# Tuning a nanobody against antibiotic biosynthesis monooxygenase

The surface this nanobody covered on antibiotic biosynthesis monooxygenase came from one continuous stretch of chain: an extended loop, a short helix, and a short strand leading into another loop. It offered exposed backbone for hydrogen bonding, along with a mix of nonpolar, polar and acidic side chains.

Target sequence: MIARVWRGITHKDTADAYLTFLNNVALPGLAGKAGQRGGWVLRRYQGEHAEFVVLTLWESMDAIRAWVGGDPQQAVYTAEEAQYLLDQEGLVRHYETVGAVAPPAGQGT

Starting nanobody: EVQLVESGGGLVQPGGSLRLSCAASGRTSSLDSMAWFRQAPGQEREFVAGIKISGGSLLYADSVRGRFTNSRDNSKNTLYLQMNSLRAEDTAVYYCAAASRESTLLDIVRGEFDYWGQGTLVTVSS

A model of the two together, with the target as the first chain:
């Protein structure tokens, strides 16, 4: 399984608006895609900034390539998204999953 | 001290393709971002496509996403704009821009650039 990881930074005051953009515009295209295995949007506040990490799981690089329709490592942004991002990765990182631990019973809520 | 020279403009039919080039010369090692803008007669200049040289982030206006591809060859100091599926509303003078200071994506969209080319005319007409 492949983990696809993207990271970006917003101002703390626009972080909720950016999360709304992610949930309503950027992420809806993932639902039901072949080989898609779920994911998370992670957020951490540090000073005046909010750090976002988008982590998604996929069966294979081929599934990611089919979804992206281009170079899967190339980060591509829209003008709408640009209004939120103070810093962002130009390349999206992909990791082979080489070990795992199941969550304990009663923690997954 | 960067000079930008656009080339590749011309007359093309709707649905056609064209590739623009922007050759950068001078102190190009300090460039942080490059972009294409366009201006049609009677319109304000608008953002088309951009690239952060550090990290390689690509940025597109919604009106050209999926039709235009921005790319840069580091060894040639040249920015390319591949324009496919051209429409009459793509008719404009296309300008290359570059900045030598760190740019946010918003700086790029807003045209916060130190250097500008003279432009190349693209006409899409049947």
């Amino acid at each position: 399984m492949i983990a696809r990881v993207w990271r970006g930074i917003t101002h703390k005051d626009t972080a909720d608006a950016y999360l709304t953009f992610l949930n309503n515009v950027a992420l809806p295209g993932l639902a039901g895609k072949a080989g898609q295995r779920g994911g998370w949007v992670l957020r951490r506040y540090q000073g005046e900034h909010a750090e976002f990490v988008v982590l998604t799981l996929w069966e294979s690089m081929d599934a990611i390539r089919a979804w992206v329709g281009g170079d899967p490592q190339q980060a591509v942004y829209t003008a709408e998204e640009a209004q939120y991002l103070l810093d962002q990765e130009g390349l999206v990182r992909h990791y082979e999953t080489v070990g795992a631990v199941a969550p304990p019973a009663g923690q997954g809520t | 001290e960067v000079q930008l020279v656009e080339s590749g403009g011309g007359l093309v039919q709707p649905g056609g393709s064209l590739r623009l080039s922007c050759a950068a010369s001078g102190r190009t090692s300090s460039l942080d971002s490059m972009a294409w803008f366009r201006q049609a007669p009677g319109q304000e200049r608008e953002f088309v496509a951009g690239i952060k040289i550090s990290g390689g982030s690509l940025l597109y206006a919604d009106s050209v996403r999926g039709r235009f591809t921005n790319s840069r060859d580091n060894s040639k100091n040249t920015l390319y704009l591949q324009m496919n599926s051209l429409r009459a509303e793509d008719t404009a003078v296309y300008y290359c821009a570059a900045a030598s200071r760190e740019s946010t994506l918003l700086d790029i969209v807003r045209g916060e650039f130190d250097y500008w080319g003279q432009g190349t005319l693209v006409t899409v007409s049947s």

Nothing here was measured; all structures and outcomes are computed predictions.

In the starting model, the binder's CDR2 loop and the adjoining framework ran alongside target residues Q74 to A79. Binder G56, L58 and Y60 made hydrogen bonds through their backbones, while S57, L58, L59, Y60 and R65 packed against the same stretch. From the CDR3 loop, L105 reached target Y77, A82 and Q88, and V109 rested on target A79. Each design was compared with the incumbent, the best design so far, which at first was the starting nanobody. All mutations were in the binder.

## 1. L to W at position 105, L to I at position 106

This variant was predicted to lose a great deal of affinity. Binder L105 had nestled against target Y77, A82 and Q88, while L106 only grazed target A82 and Q83. After the mutations, the nanobody could not be placed reliably. Tryptophan may be too bulky for that space, although the paired change leaves the cause open.

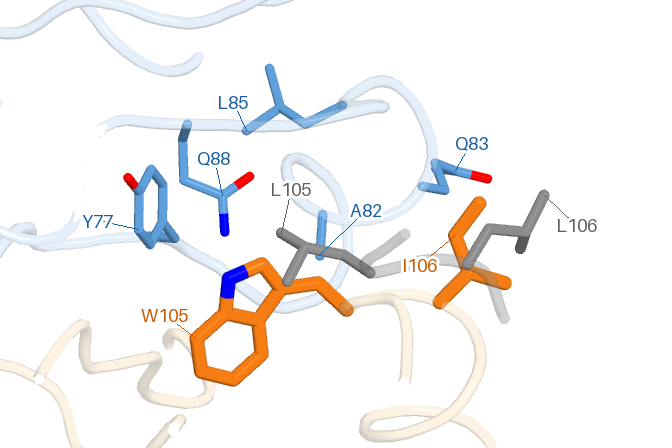
L to W at position 105 and L to I at position 106 near target Y77, A82, Q83 and Q88, with old side chains gray, new ones orange and target residues blue. These views use one predicted model apiece and draw its polar contacts as dashes; a bond that most other predictions lack is treated as absent in the text.

## 2. G to N at position 56, L to G at position 106

Binding was expected to be on par with the incumbent, which stayed. Binder N56 kept the hydrogen bond to target Q74, a backbone contact that needs no particular side chain. Binder G106 traded leucine's faint contacts for a backbone hydrogen bond with target A82, suggesting that this leucine was dispensable.

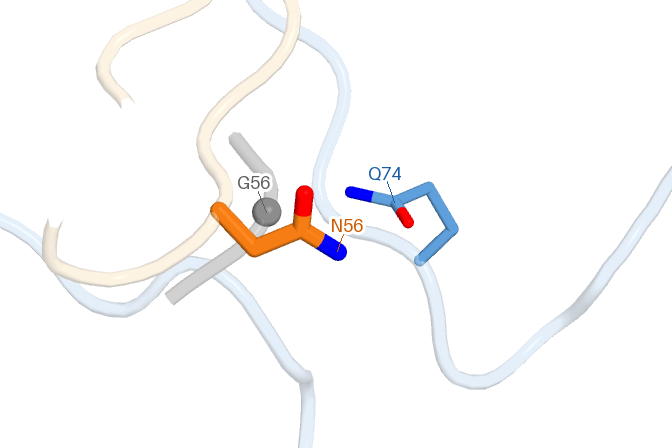
G to N at position 56, beside target Q74.

## 3. L to D at position 106

Computationally, this binder bound less favorably than the incumbent. Aspartate packed against target Q83, where leucine had only brushed A82 and Q83. Since glycine had been tolerated in design 2, the likelier problem was the cost of partly shielding a charge from water, rather than the missing leucine.

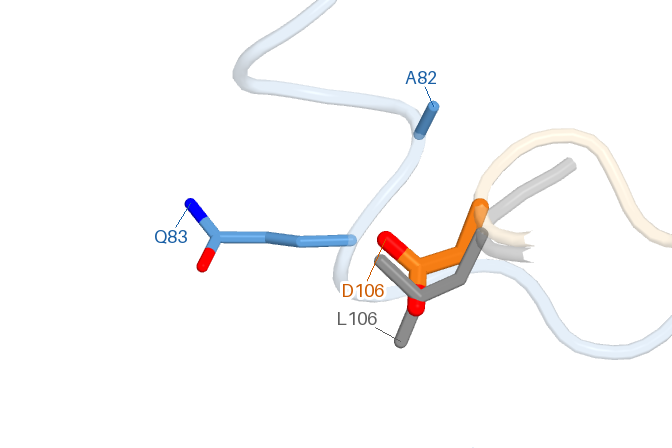
L to D at position 106, beside target A82 and Q83.

## 4. S to R at position 100

The variant kept its predicted affinity and was not adopted. Neither serine nor arginine made lasting contact with the target, so the added charge apparently had no partner.

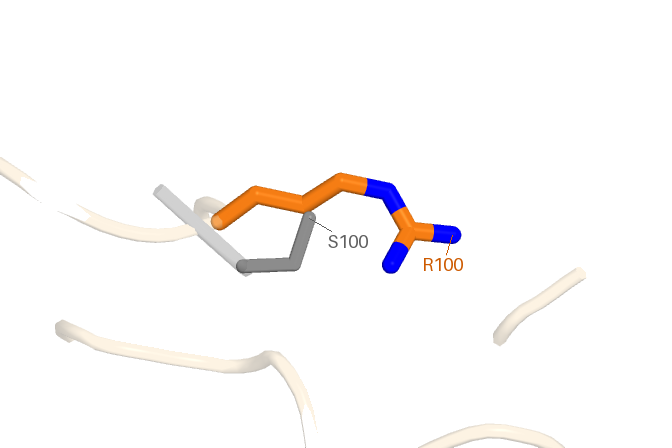
S to R at position 100, with no target residue close enough to draw.

## 5. L to W at position 105, V to L at position 109

Much weaker binding was expected from this pair. Both mutations enlarged side chains that already touched the target, L105 at target Y77, A82 and Q88, and V109 at target A79. No dependable binding arrangement emerged. Tryptophan was the feature shared with design 1, which made it a suspect without isolating it.

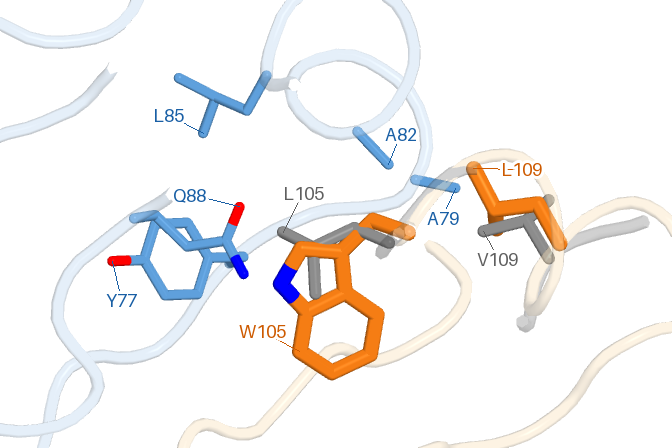
L to W at position 105 and V to L at position 109, laid onto the earlier design's pose near target Y77, A79, A82 and Q88.

## 6. K to R at position 52, L to V at position 106

In the computation, this binder compared very unfavorably with the incumbent. Binder K52 had no stable target contact and L106 only skimmed the target helix, yet the variant's placement became uncertain. The contacts do not explain so large a loss from such conservative mutations.

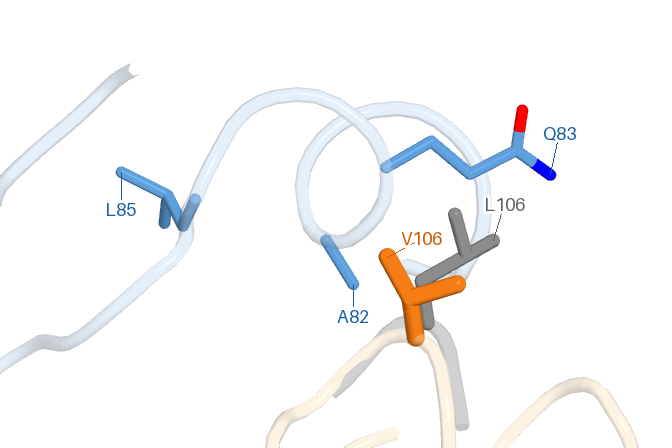
L to V at position 106, near target A82, Q83 and L85.

## 7. D to S at position 107, V to I at position 109

This variant lost predicted affinity. Binder V109 had rested on target A79, D107 had no steady partner on the target, and the new model gave no trustworthy contacts. Isoleucine may have crowded the helix, or aspartate may have helped shape CDR3.

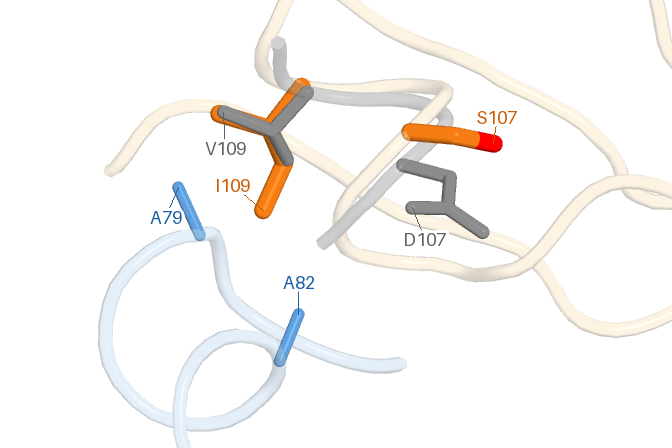
D to S at position 107 and V to I at position 109, near target A79 and A82.

## 8. T to L at position 104

Predicted binding was level with the incumbent, so threonine stayed. Leucine reached target L86, where threonine had made no consistent contact. Two leucines are a natural nonpolar match, but this extra contact brought no evident benefit.

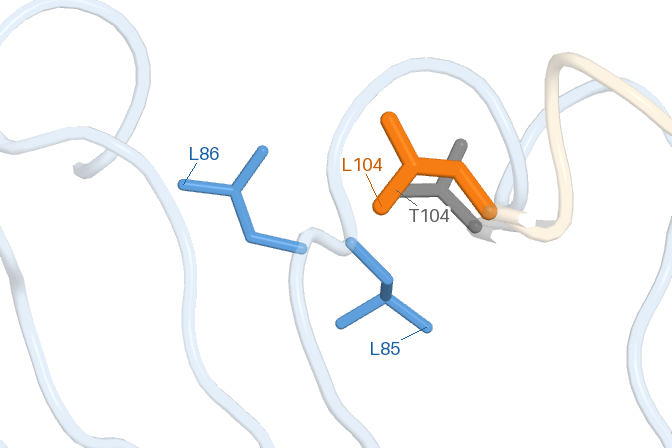
T to L at position 104, beside target L85 and L86.

## 9. L to F at position 105

As modelled, the phenylalanine variant bound far less favorably than the incumbent. Leucine's packing on target Y77, A82 and Q88 gave way to an unresolved interface. This single mutation showed that being hydrophobic was not enough here. A broad, rigid ring probably fit the site poorly.

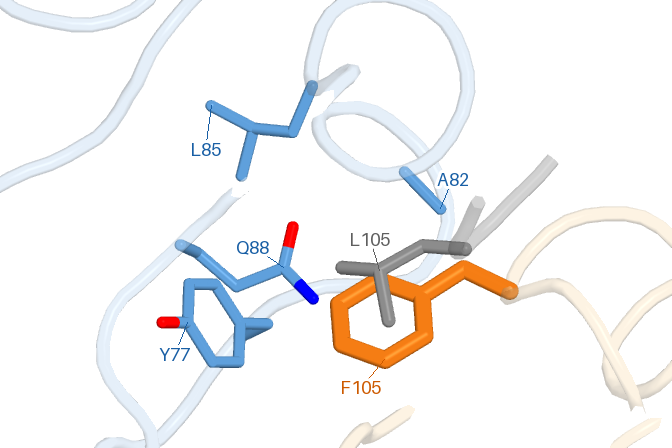
L to F at position 105, among target Y77, A82, L85 and Q88.

## 10. S to P at position 57

Predicted affinity fell sharply. Serine had lain against target Y77, and with proline the binder found no convincing position. Proline restricts the backbone and removes its amide hydrogen, which may have distorted the segment where binder G56 and L58 hydrogen-bonded to the target.

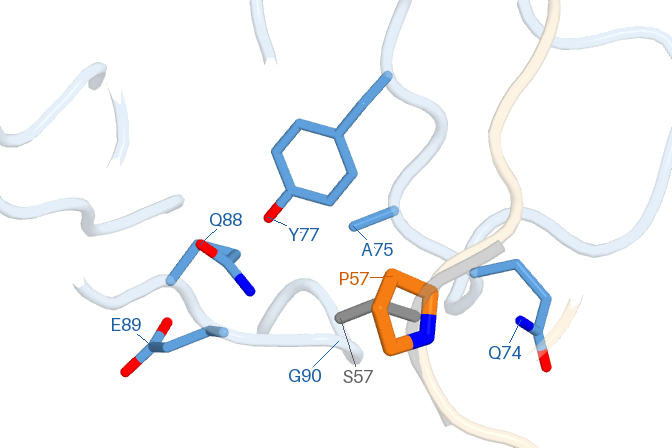
S to P at position 57, near target Q74, A75, Y77 and Q88.

## 11. S to N at position 57

This design was expected to bind about as well as the incumbent and was set aside. Asparagine kept the packing on target Y77 and added hydrogen bonds to target Q88 and the backbone of E89. Such bonds replace ones made with water, which may be why they yielded no net gain.

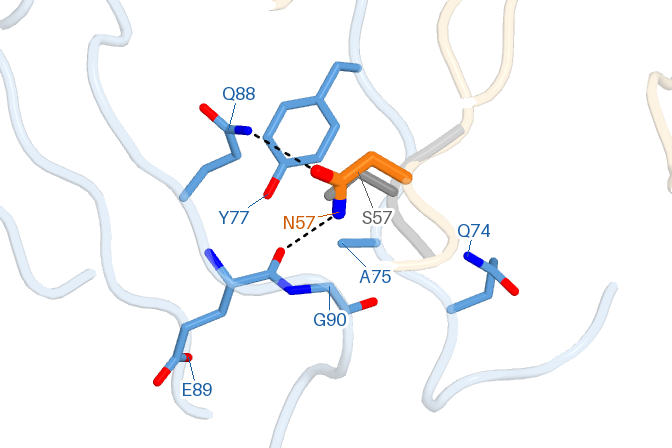
S to N at position 57, near target Y77, Q88 and E89.

## 12. L to A at position 105

Computed binding was far poorer than the incumbent's, and no reliable complex emerged. Alanine was probably too short to fill the space that leucine occupied between target Y77, A82 and Q88. Together with phenylalanine, it pointed to a narrow requirement for size and shape.

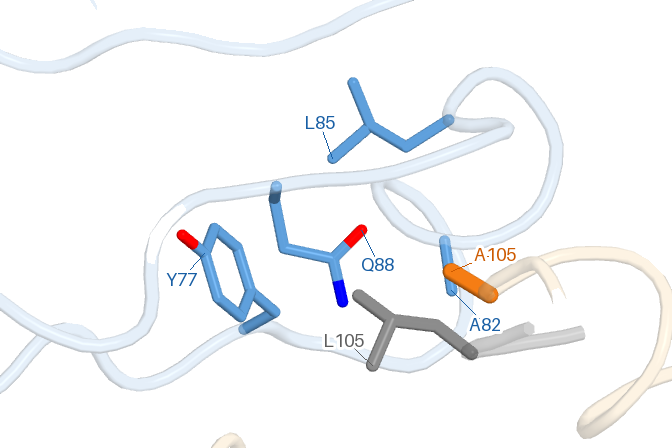
L to A at position 105, among target Y77, A82, L85 and Q88.

## 13. L to V at position 59, L to K at position 105

The variant was predicted to suffer a large loss of affinity. Both leucines had touched target Y77 and A82, with binder L59 also covering target T78. The new residues could not be positioned with confidence. Shortening one side chain and charging the other plausibly spoiled a shared nonpolar patch, though their effects cannot be separated.

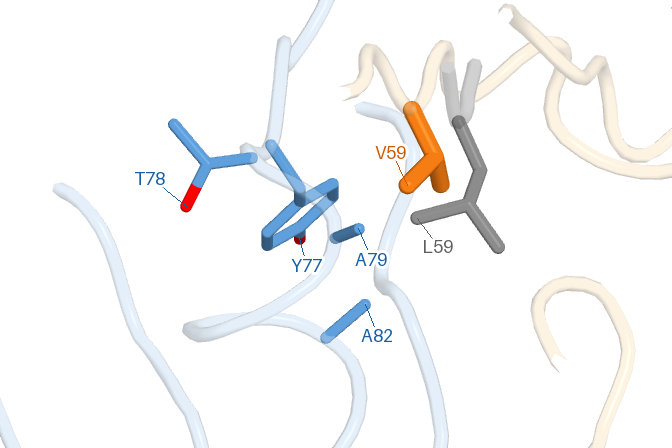
L to V at position 59, near target Y77, T78, A79 and A82.

## 14. S to A at position 57

Stronger binding was predicted, and this design became the incumbent. Alanine packed on target Y77 just as serine had, so no new contact explained the gain. A small nonpolar group may suit the tyrosine ring better than polar serine or asparagine, without proline's backbone constraint.

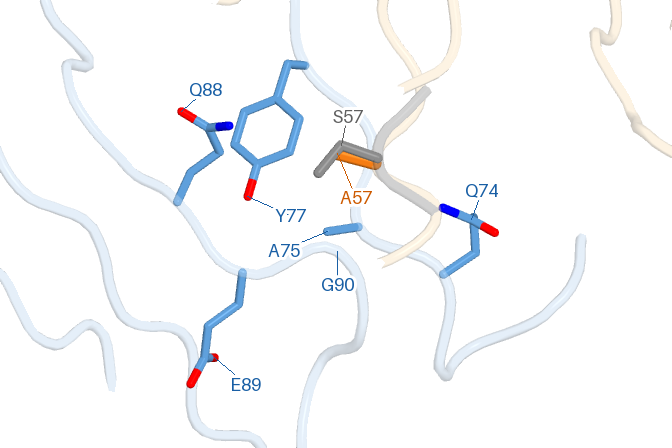
S to A at position 57, near target Y77, Q88 and E89.

## 15. L to A at position 58, V to F at position 109

Computationally, this binder bound less well than the A57 incumbent. Binder A58 kept its backbone bonds to target A75 and Y77 and its contact with Q74, but no longer reached V76. Binder F109 still touched target A79.

The effects spread: binder L59 lost its packing on target Y77 and T78, and binder Y60 lost its backbone bond to target A79. Either the smaller residue or the larger one could have shifted the nanobody.

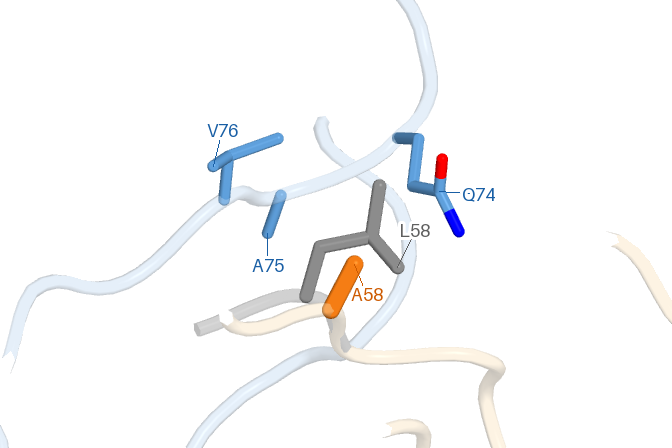
L to A at position 58, beside target Q74, A75 and V76.

## 16. E to R at position 102, S to T at position 103

This variant gained predicted affinity, and both mutations joined A57 in the incumbent. Neither original residue had steadily touched the target, and nor did T103, but R102 grazed target D87. Replacing a negative charge with a positive one near that aspartate may have helped, although threonine could also have influenced the loop's shape.

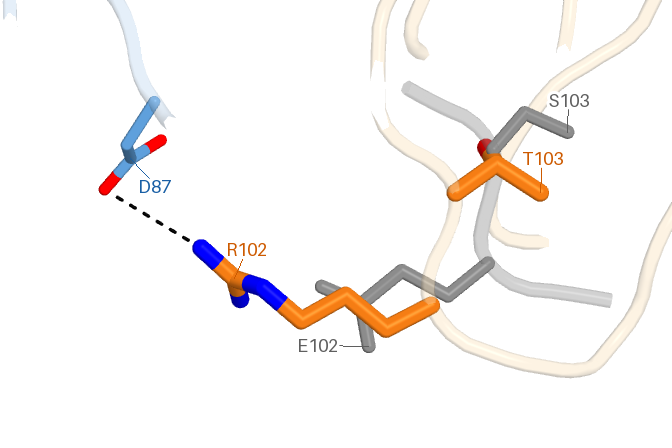
E to R at position 102 and S to T at position 103, near target D87.

## 17. L to Y at position 106, F to L at position 113

This design was expected to bind more strongly than the incumbent, and both mutations were carried forward. Binder L106 had by now settled against target Q83, and tyrosine covered both A82 and Q83. A broad, uncharged ring may suit that face of the helix. Position 113 made no lasting target contact before or after, but an indirect contribution cannot be excluded.

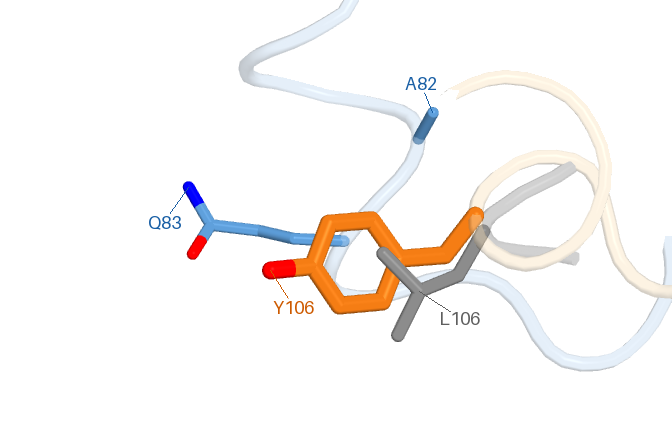
L to Y at position 106, beside target A82 and Q83.

## 18. R to S at position 102, L to W at position 105

Modelled binding was far less favorable, and the incumbent stood. Binder R102 had lightly touched target L86 and D87, while L105 still sat against target Y77, A82 and Q88. The variant had no well-defined binding mode. Earlier results made tryptophan the likelier cause, though losing arginine may have added to it.

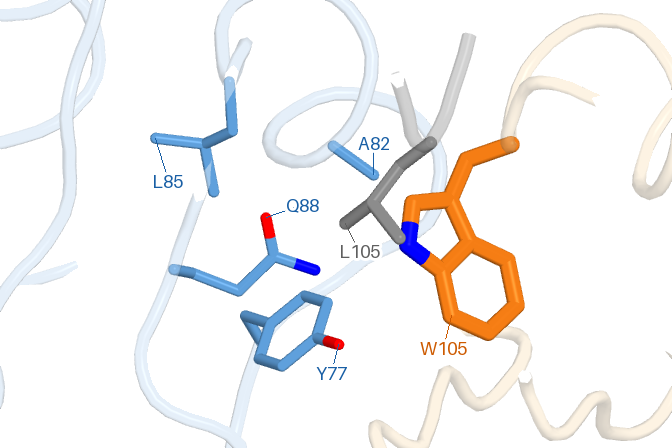
L to W at position 105, among target Y77, A82, L85 and Q88.

## The resulting nanobody

The best overall was design 17: EVQLVESGGGLVQPGGSLRLSCAASGRTSSLDSMAWFRQAPGQEREFVAGIKISGGALLYADSVRGRFTNSRDNSKNTLYLQMNSLRAEDTAVYYCAAASRRTTLYDIVRGELDYWGQGTLVTVSS

It carried S to A at position 57, E to R at 102, S to T at 103, L to Y at 106 and F to L at 113. Its predicted binding was far better than the starting nanobody's, with moderate confidence in the modelled interface.

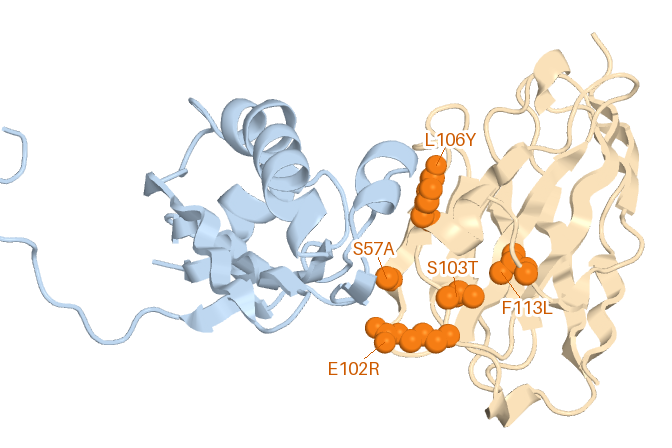
The final complex, with the target pale blue, the binder pale orange and the side chains that differ from the start as orange spheres.

## What this target wants from a binder

The predictions favor a binder built around target Y77. Binder L58 and Y60 pair their backbones with the target loop, G56 bonds to target Q74, and A57, L59 and L105 pack on the tyrosine. At position 105 they favor leucine, since every design that replaced it fared far worse. At position 57, small nonpolar alanine did best.

Along the target helix, they favor keeping valine at binder position 109, although larger residues were only tried alongside other mutations. The same caution applies to keeping leucine at 58 and 59. Tyrosine at 106 against target A82 and Q83, and arginine at 102 near target D87, each belonged to a favorable pair.

The changes to avoid are aromatic or tiny side chains at binder position 105, proline at 57 and aspartate at 106. Extra contacts alone, as with binder N57 or L104, were not enough to improve predicted binding.